Designing a minibinder against an aminotransferase

The target is an aminotransferase from Pseudomonadota.

Target sequence: MSTTTTPAFEIDVRTIPPYERHARIFGQFDDLEIGQALVIVNDHDPVPLHRQFDARSPGQFQWNYLQAGPQLWRVQIDKVASQADSGGGCCSGGACG

Starting minibinder: SGLWEEAERLVEEIKNAKKGPAAEEFAGQVRDYFSWAVAVRHNKREARIARRLMEKAVREQQGKIISKELADRILAAIDKIIAQ

The two are predicted to dock like this:
């Protein structure tokens, strides 16, 4: 039923001491190649983690709920290519006035 | 360490301040912010981000799930953690 075909690294944060979760999650995410994903398993909606990703890796991930509670939350975090920034600020067409 | 133990106690106070699934979810989120702060306490830039986001979340629930007094104690606790 799931449309996710990429083998994902699964991290069940319920089994990890809270103070180790940041290093485990972001260590794994940083080791991913573009197109790979990790799946976070948690007993509540991991809103703070989502905000961490927004702050640290804007535009470099996609956040998808595989299971949205109420008792079990599974979130897939895909590593995606950052938008290429060409830096070309030319508004072209200056000749047309 | 006594700082994490205090953080866990404050998380339990949230559940006791208001019964219901909203309070339980918020308590879990506060615990997540505390754990984030512990993980990044030696990186001042990340610690500041964790602190600001915790404050935003806590102030949104002040007067709803938690009192101003509890909110202030939660913020004091995260300040102690990142001062390590």
């Amino acid at each position: 039923m799931s449309t996710t075909t990429t083998p994902a690294f699964e991290i069940d944060v319920r089994t990890i001491p809270p103070y180790e979760r940041h290093a485990r999650i972001f260590g794994q995410f940083d080791d991913l190649e573009i197109g790979q994903a990790l799946v976070i398993v948690n007993d509540h909606d991991p809103v703070p983690l989502h905000r961490q990703f927004d702050a640290r890796s804007p535009g470099q991930f996609q956040w998808n709920y595989l299971q949205a509670g109420p008792q079990l939350w599974r979130v897939q975090i895909d590593k995606v290519a950052s938008q290429a920034d060409s830096g070309g600020g030319c508004c072209s067409g200056g000749a047309c006035g | 360490s006594g700082l994490w133990e205090e953080a866990e106690r404050l998380v339990e106070e949230i559940k006791n301040a208001k019964k219901g699934p909203a309070a339980e979810e918020f308590a879990g989120q506060v615990r997540d912010y505390f754990s984030w702060a512990v993980a990044v306490r030696h990186n001042k830039r990340e610690a500041r981000i964790a602190r600001r986001l915790m404050e935003k979340a806590v102030r949104e629930q002040q007067g709803k799930i938690i009192s101003k007094e509890l909110a202030d104690r939660i913020l004091a606790a995260i300040d102690k953690i990142i001062a390590q």

All structures and all effects of sequence changes described here are computed, not measured.

Q: Gln29, on the binder's second helix, rests against target Val47 and Pro48. Is predicted binding preserved, improved or reduced following Q29N?

A: Reduced, and the starting design remains the current lead. No reliable bound arrangement emerges. Asparagine keeps the amide but is one carbon shorter, so reach may matter here.

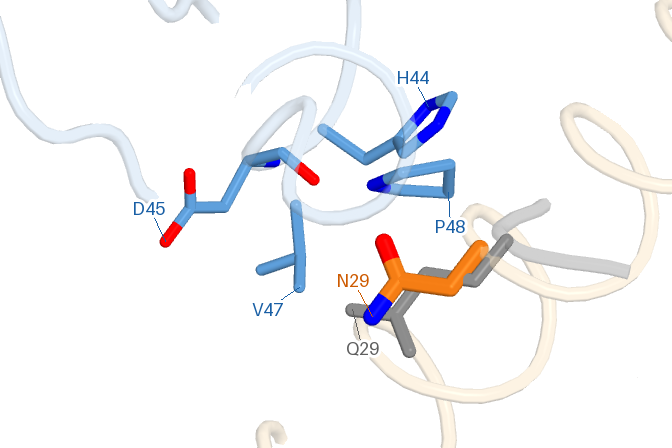
Q29N near target His44, Asp45, Val47 and Pro48, with the old side chain gray, the new one orange and target residues blue. Throughout, dashed lines are the polar contacts of just the one model drawn; only those that persist from model to model count as bonds in the text.

Q: Val38, on the same binder helix, has no consistent contact with the target. Does V38P undermine what the current lead is predicted to do well?

A: Yes, it undermines predicted binding, and the binder's placement becomes uncertain. Proline lacks the backbone NH that a helix relies on, so it probably distorts the helix carrying most of the interface.

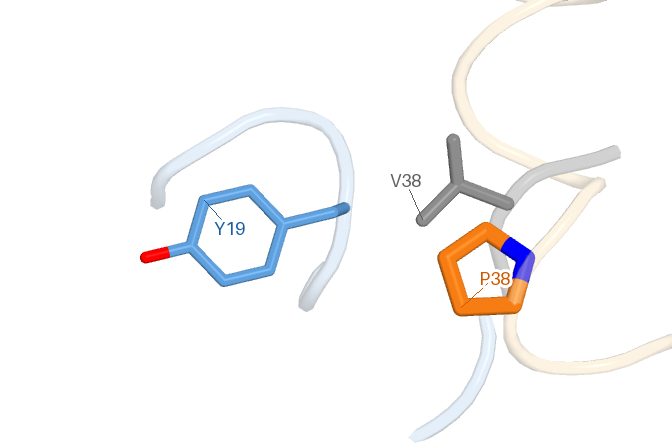
V38P laid onto the earlier design's pose, with target Tyr19.

Q: Can you tell whether Q29D, again at the binder glutamine touching target Val47 and Pro48, improves or worsens modelled binding?

A: It worsens it, leaving no dependable model of the complex. Aspartate is shorter, and its negative charge may be unwelcome near target Asp45.

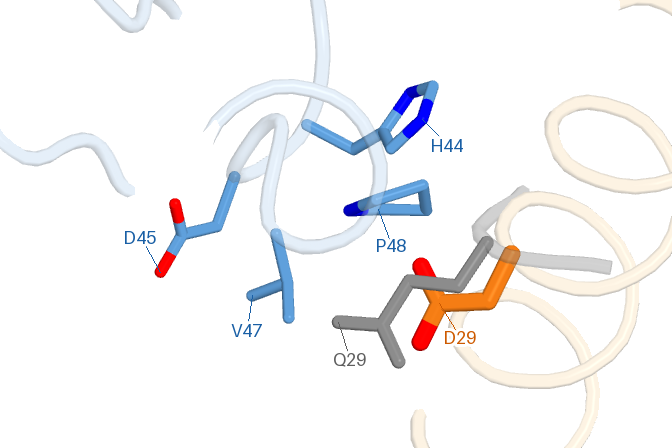
Q29D with target His44, Asp45, Val47 and Pro48.

Q: Q29E/A39V changes that glutamine along with binder Ala39, which meets target His22 from farther along the second helix. Would the pair be worth keeping?

A: No, predicted binding declines sharply, with no trustworthy contacts to inspect. Glutamate could be repelled by target Asp45, and branched valine could fit poorly, but this round cannot separate the two.

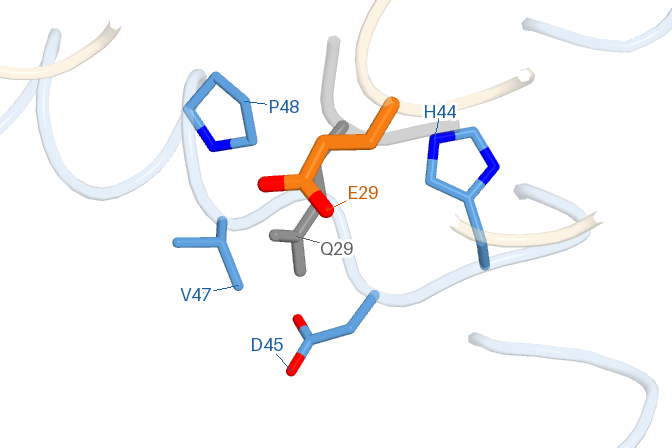
Q29E with target His44, Asp45, Val47 and Pro48.

Q: Q29K puts a positive charge where the binder's glutamine meets target Val47 and Pro48. Is predicted binding preserved, improved or reduced?

A: Greatly reduced, and the binder cannot be placed with confidence. Since a shorter amide and either charge all fare poorly, the site seems to favor glutamine's combination of length and neutrality.

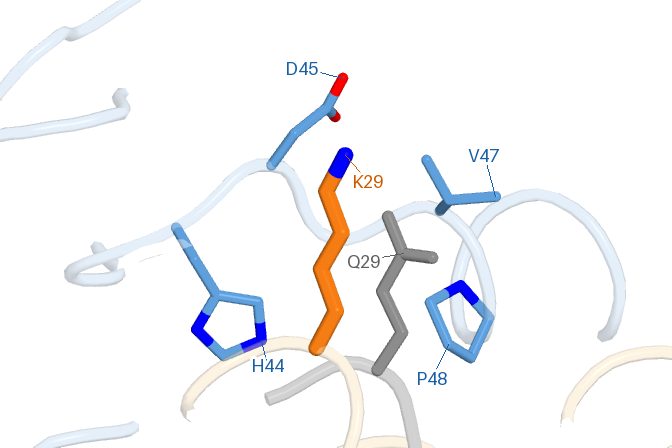
Q29K with target His44, Asp45, Val47 and Pro48.

Q: Binder Trp36, on the second helix, lies against target His22 and Gln52. Does W36Y undermine the current lead?

A: Yes, expected binding falls and the pose is in doubt, so the starting design still stands. Tyrosine's smaller ring may fill the space between these target helices less well.

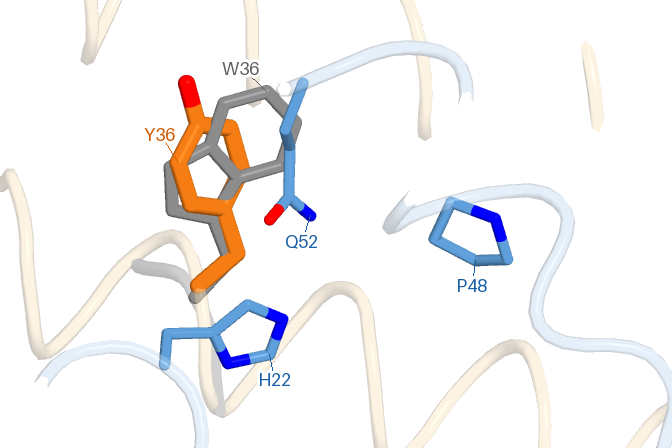
W36Y with target His22, Pro48 and Gln52.

Q: Binder Arg31, also on the second helix, makes no lasting contact with the target. Does R31Q improve or worsen predicted binding?

A: It improves it, and R31Q is carried forward. Gln31 settles against target Pro18, while binder Val40 loses contact with target His22. Removing a positive charge near target Arg21 plausibly eases the approach.

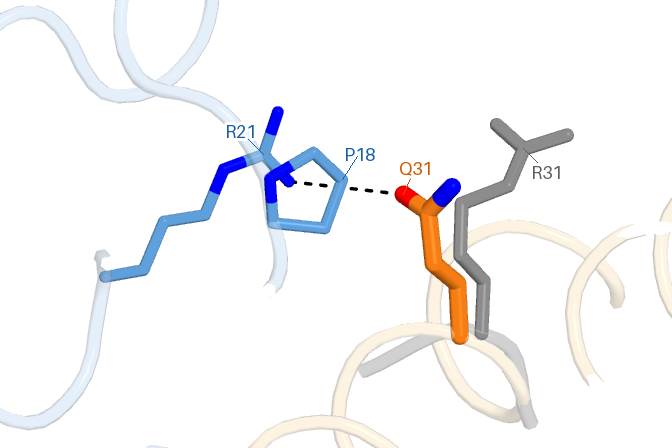
R31Q with target Pro18 and Arg21.

Q: Early in the second helix, binder Glu25 touches target His44 and Asp45 and hydrogen-bonds to the Asp45 backbone, bringing two negative charges close. Would E25N be worth adopting?

A: Yes, computed binding improves, and E25N joins R31Q in the current lead. Asn25 gives up the packing but keeps the backbone hydrogen bond, so relief of charge repulsion is the likely gain.

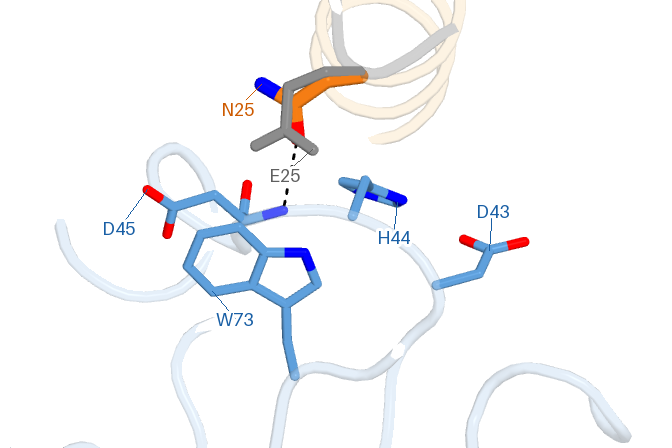
E25N with target Asp43, His44, Asp45 and Trp73.

Q: Binder Asn25 now bonds to the target Asp45 backbone, and Tyr33, on the same binder helix, leans on target Pro48. Is predicted binding preserved, improved or reduced following N25D/Y33L?

A: Reduced by a wide margin, with no convincing pose. Aspartate restores a negative charge beside an acidic loop, and leucine removes an aromatic ring of the kind that suits proline. Either or both could be responsible.

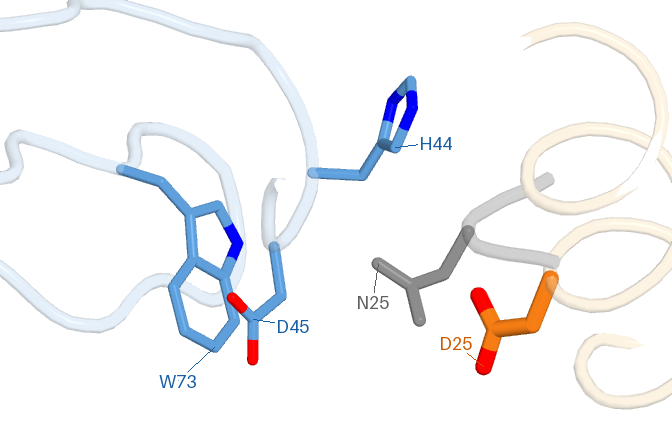
N25D with target His44, Asp45 and Trp73.

Q: Binder Gly28, in the second helix, hydrogen-bonds through its backbone to target His44. Does G28Y undermine that fit?

A: Yes, predicted binding drops steeply, and the bound arrangement is unresolved. Having no side chain probably lets glycine bring the helix close to the target loop, where a ring would demand extra room.

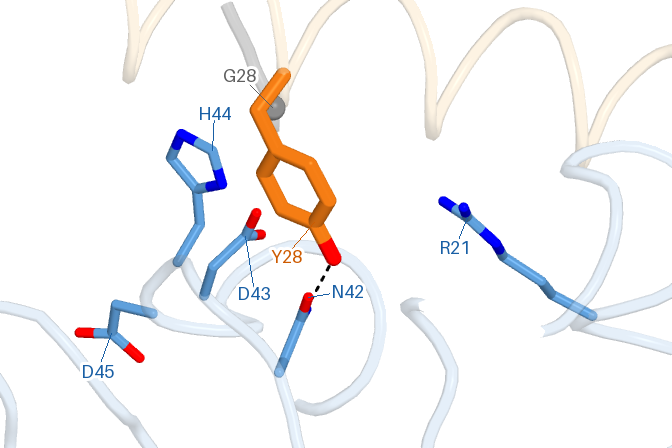
G28Y with target Arg21, Asn42, Asp43, His44 and Asp45.

Q: G28H puts a smaller ring at the same binder glycine beside target His44. Does it improve or worsen modelled binding?

A: It worsens it greatly. His28 touches target His44, but the backbone hydrogen bond is gone. Binder Trp4 loses target Tyr19, binder Gln31 loses target Pro18, and binder Ser35 trades its hydrogen bond to that proline for simple contact. The added bulk appears to disturb the wider interface.

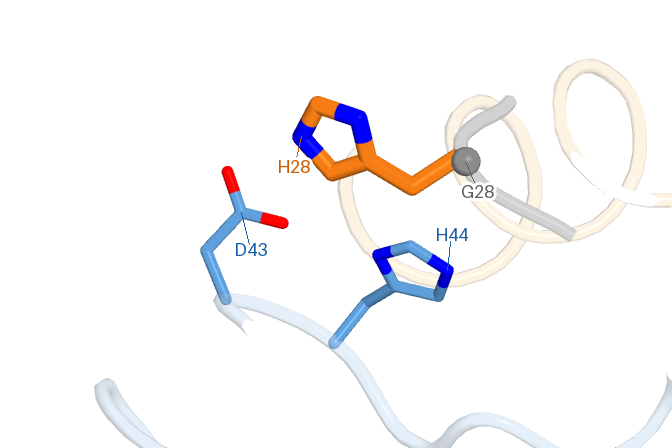
G28H with target Asp43 and His44.

Q: In the current lead, Gln29 bonds to the target Asp45 backbone and touches target Pro48, while binder Trp36 lies along target Arg51 and Gln52. Would Q29F/W36K be worth keeping?

A: No, expected binding declines severely, and no pose can be trusted. Phenylalanine has no side-chain group for that hydrogen bond, and lysine lacks tryptophan's broad face and may repel target Arg51. Their separate costs are unknown.

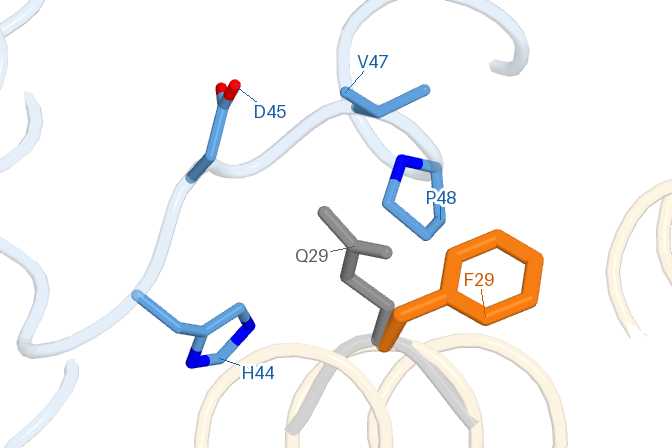
Q29F laid onto the earlier design's pose, with target His44, Asp45, Val47 and Pro48.

Q: G28Y/W36Y replaces both the binder glycine bonded to target His44 and the tryptophan against target Arg51 and Gln52. Is predicted binding preserved, improved or reduced?

A: Much reduced, and the binder shifts. Its Tyr28 bonds to target Asn42 and touches His44 and Pro48, while its Tyr36 meets target His22, Phe26 and Gln52. Binder Asp32 and Ser35 find new hydrogen bonds, but those from binder Asn25, Gln29 and Asp32 to target His44 or Asp45 disappear. The new contacts apparently cannot replace that hold on the loop.

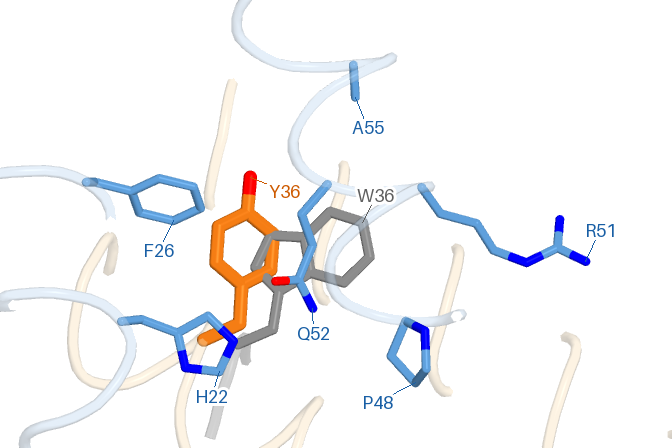
W36Y with target His22, Phe26, Pro48, Arg51, Gln52 and Ala55.

Q: Binder Ala39 touches target His22, and Leu53, on the binder's third helix, touches target Arg51. Does A39M/L53R undermine what the current lead does well?

A: No, it builds on it with a large predicted gain, and both changes are kept. Met39 reaches target His22, Ala23 and Phe26. Binder Gln29 adds contact with target Val47, and binder Ser35 now touches target His22 and bonds to its backbone. Arg53 stays against target Arg51 despite their like charges. Methionine filling a hydrophobic patch is a plausible explanation, but neither change is tested alone.

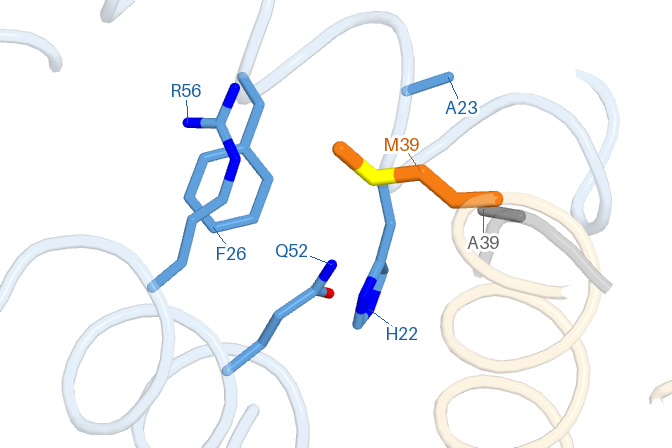
A39M with target His22, Ala23, Phe26, Gln52 and Arg56.

Q: Binder Asn25 still bonds to the backbone of target Asp45. Can you tell whether N25H improves or worsens predicted binding?

A: It worsens it. His25 instead touches target His44 and Trp73 and bonds to the backbone of target Pro70, while binder Ser35 and Trp36 gain contacts too. The lost Asp45 bond may matter, but the contacts do not clearly explain the decline.

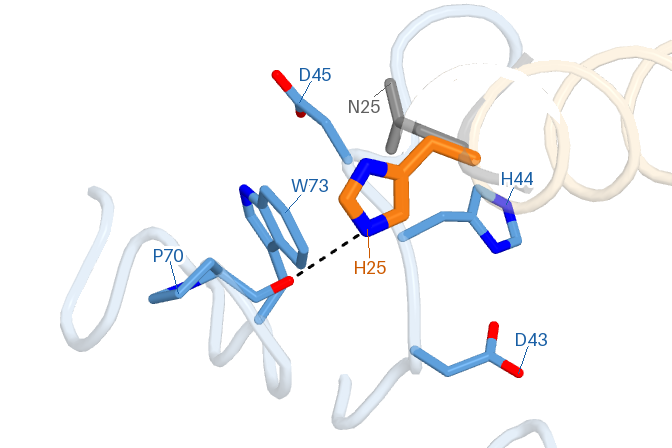
N25H with target Asp43, His44, Asp45, Pro70 and Trp73.

Q: Trp4, on the binder's first helix, covers target Pro18 and Tyr19, and binder Asn25 holds the target Asp45 backbone. Would W4E/N25D be worth adopting?

A: No, computed binding declines. Glu4 touches target Tyr19 and bonds to it through its own backbone, but no longer covers Pro18. Asp25 keeps the bond to target Asp45, whereas binder Gln29 loses its own. Lost aromatic packing and renewed negative charge near the loop may both contribute.

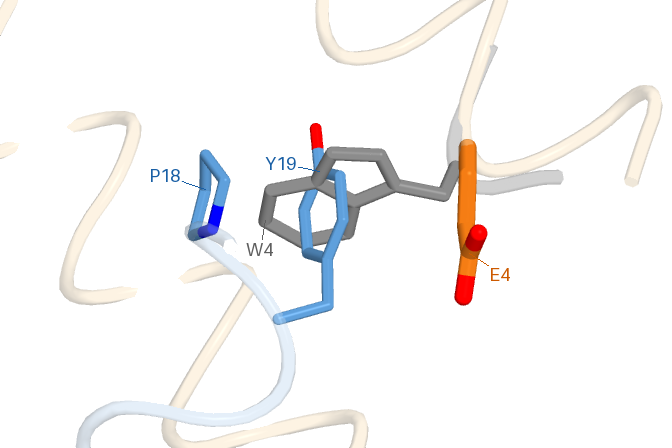
W4E with target Pro18 and Tyr19.

The best design overall carries E25N/R31Q/A39M/L53R. It is predicted to bind far better than the start, with a confidently modelled interface.

Final sequence: SGLWEEAERLVEEIKNAKKGPAAENFAGQVQDYFSWAVMVRHNKREARIARRRMEKAVREQQGKIISKELADRILAAIDKIIAQ

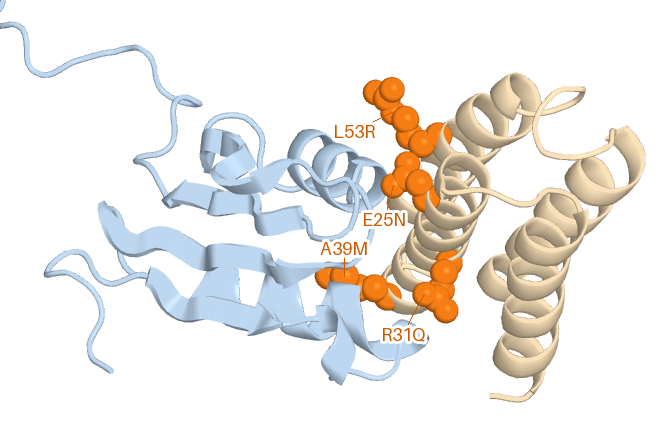
The final complex, with the target pale blue, the binder pale orange and side chains that differ from the start as orange spheres.

The predictions favor a binder whose second helix lies close against the target loop around His44 and Asp45. On the binder, that means glycine at 28, neutral amides at 25 and 29 (asparagine and glutamine respectively) bonding to the target Asp45 backbone, and Asp32 bonding to target His44. Binder Gln31 touches target Pro18 and bonds to Arg21, while binder Ser35 bonds to the neighboring target backbone. Asp32 and Ser35 are never varied, so their value is inferred from contacts alone.

Around this polar center, the predictions favor large packing side chains: binder Trp4 on target Pro18 and Tyr19, binder Tyr33 on target Pro48, and binder Trp36 across target Pro48, Arg51 and Gln52. Binder Met39, against target His22, Ala23 and Phe26, is supported only together with binder Arg53. The predictions argue against rings at binder position 28, acids or histidine at 25, shortening or charging Gln29, shrinking Trp36, and proline within the binding helix. Extra contacts are no assurance of better predicted binding when hydrogen bonds to the target loop are lost.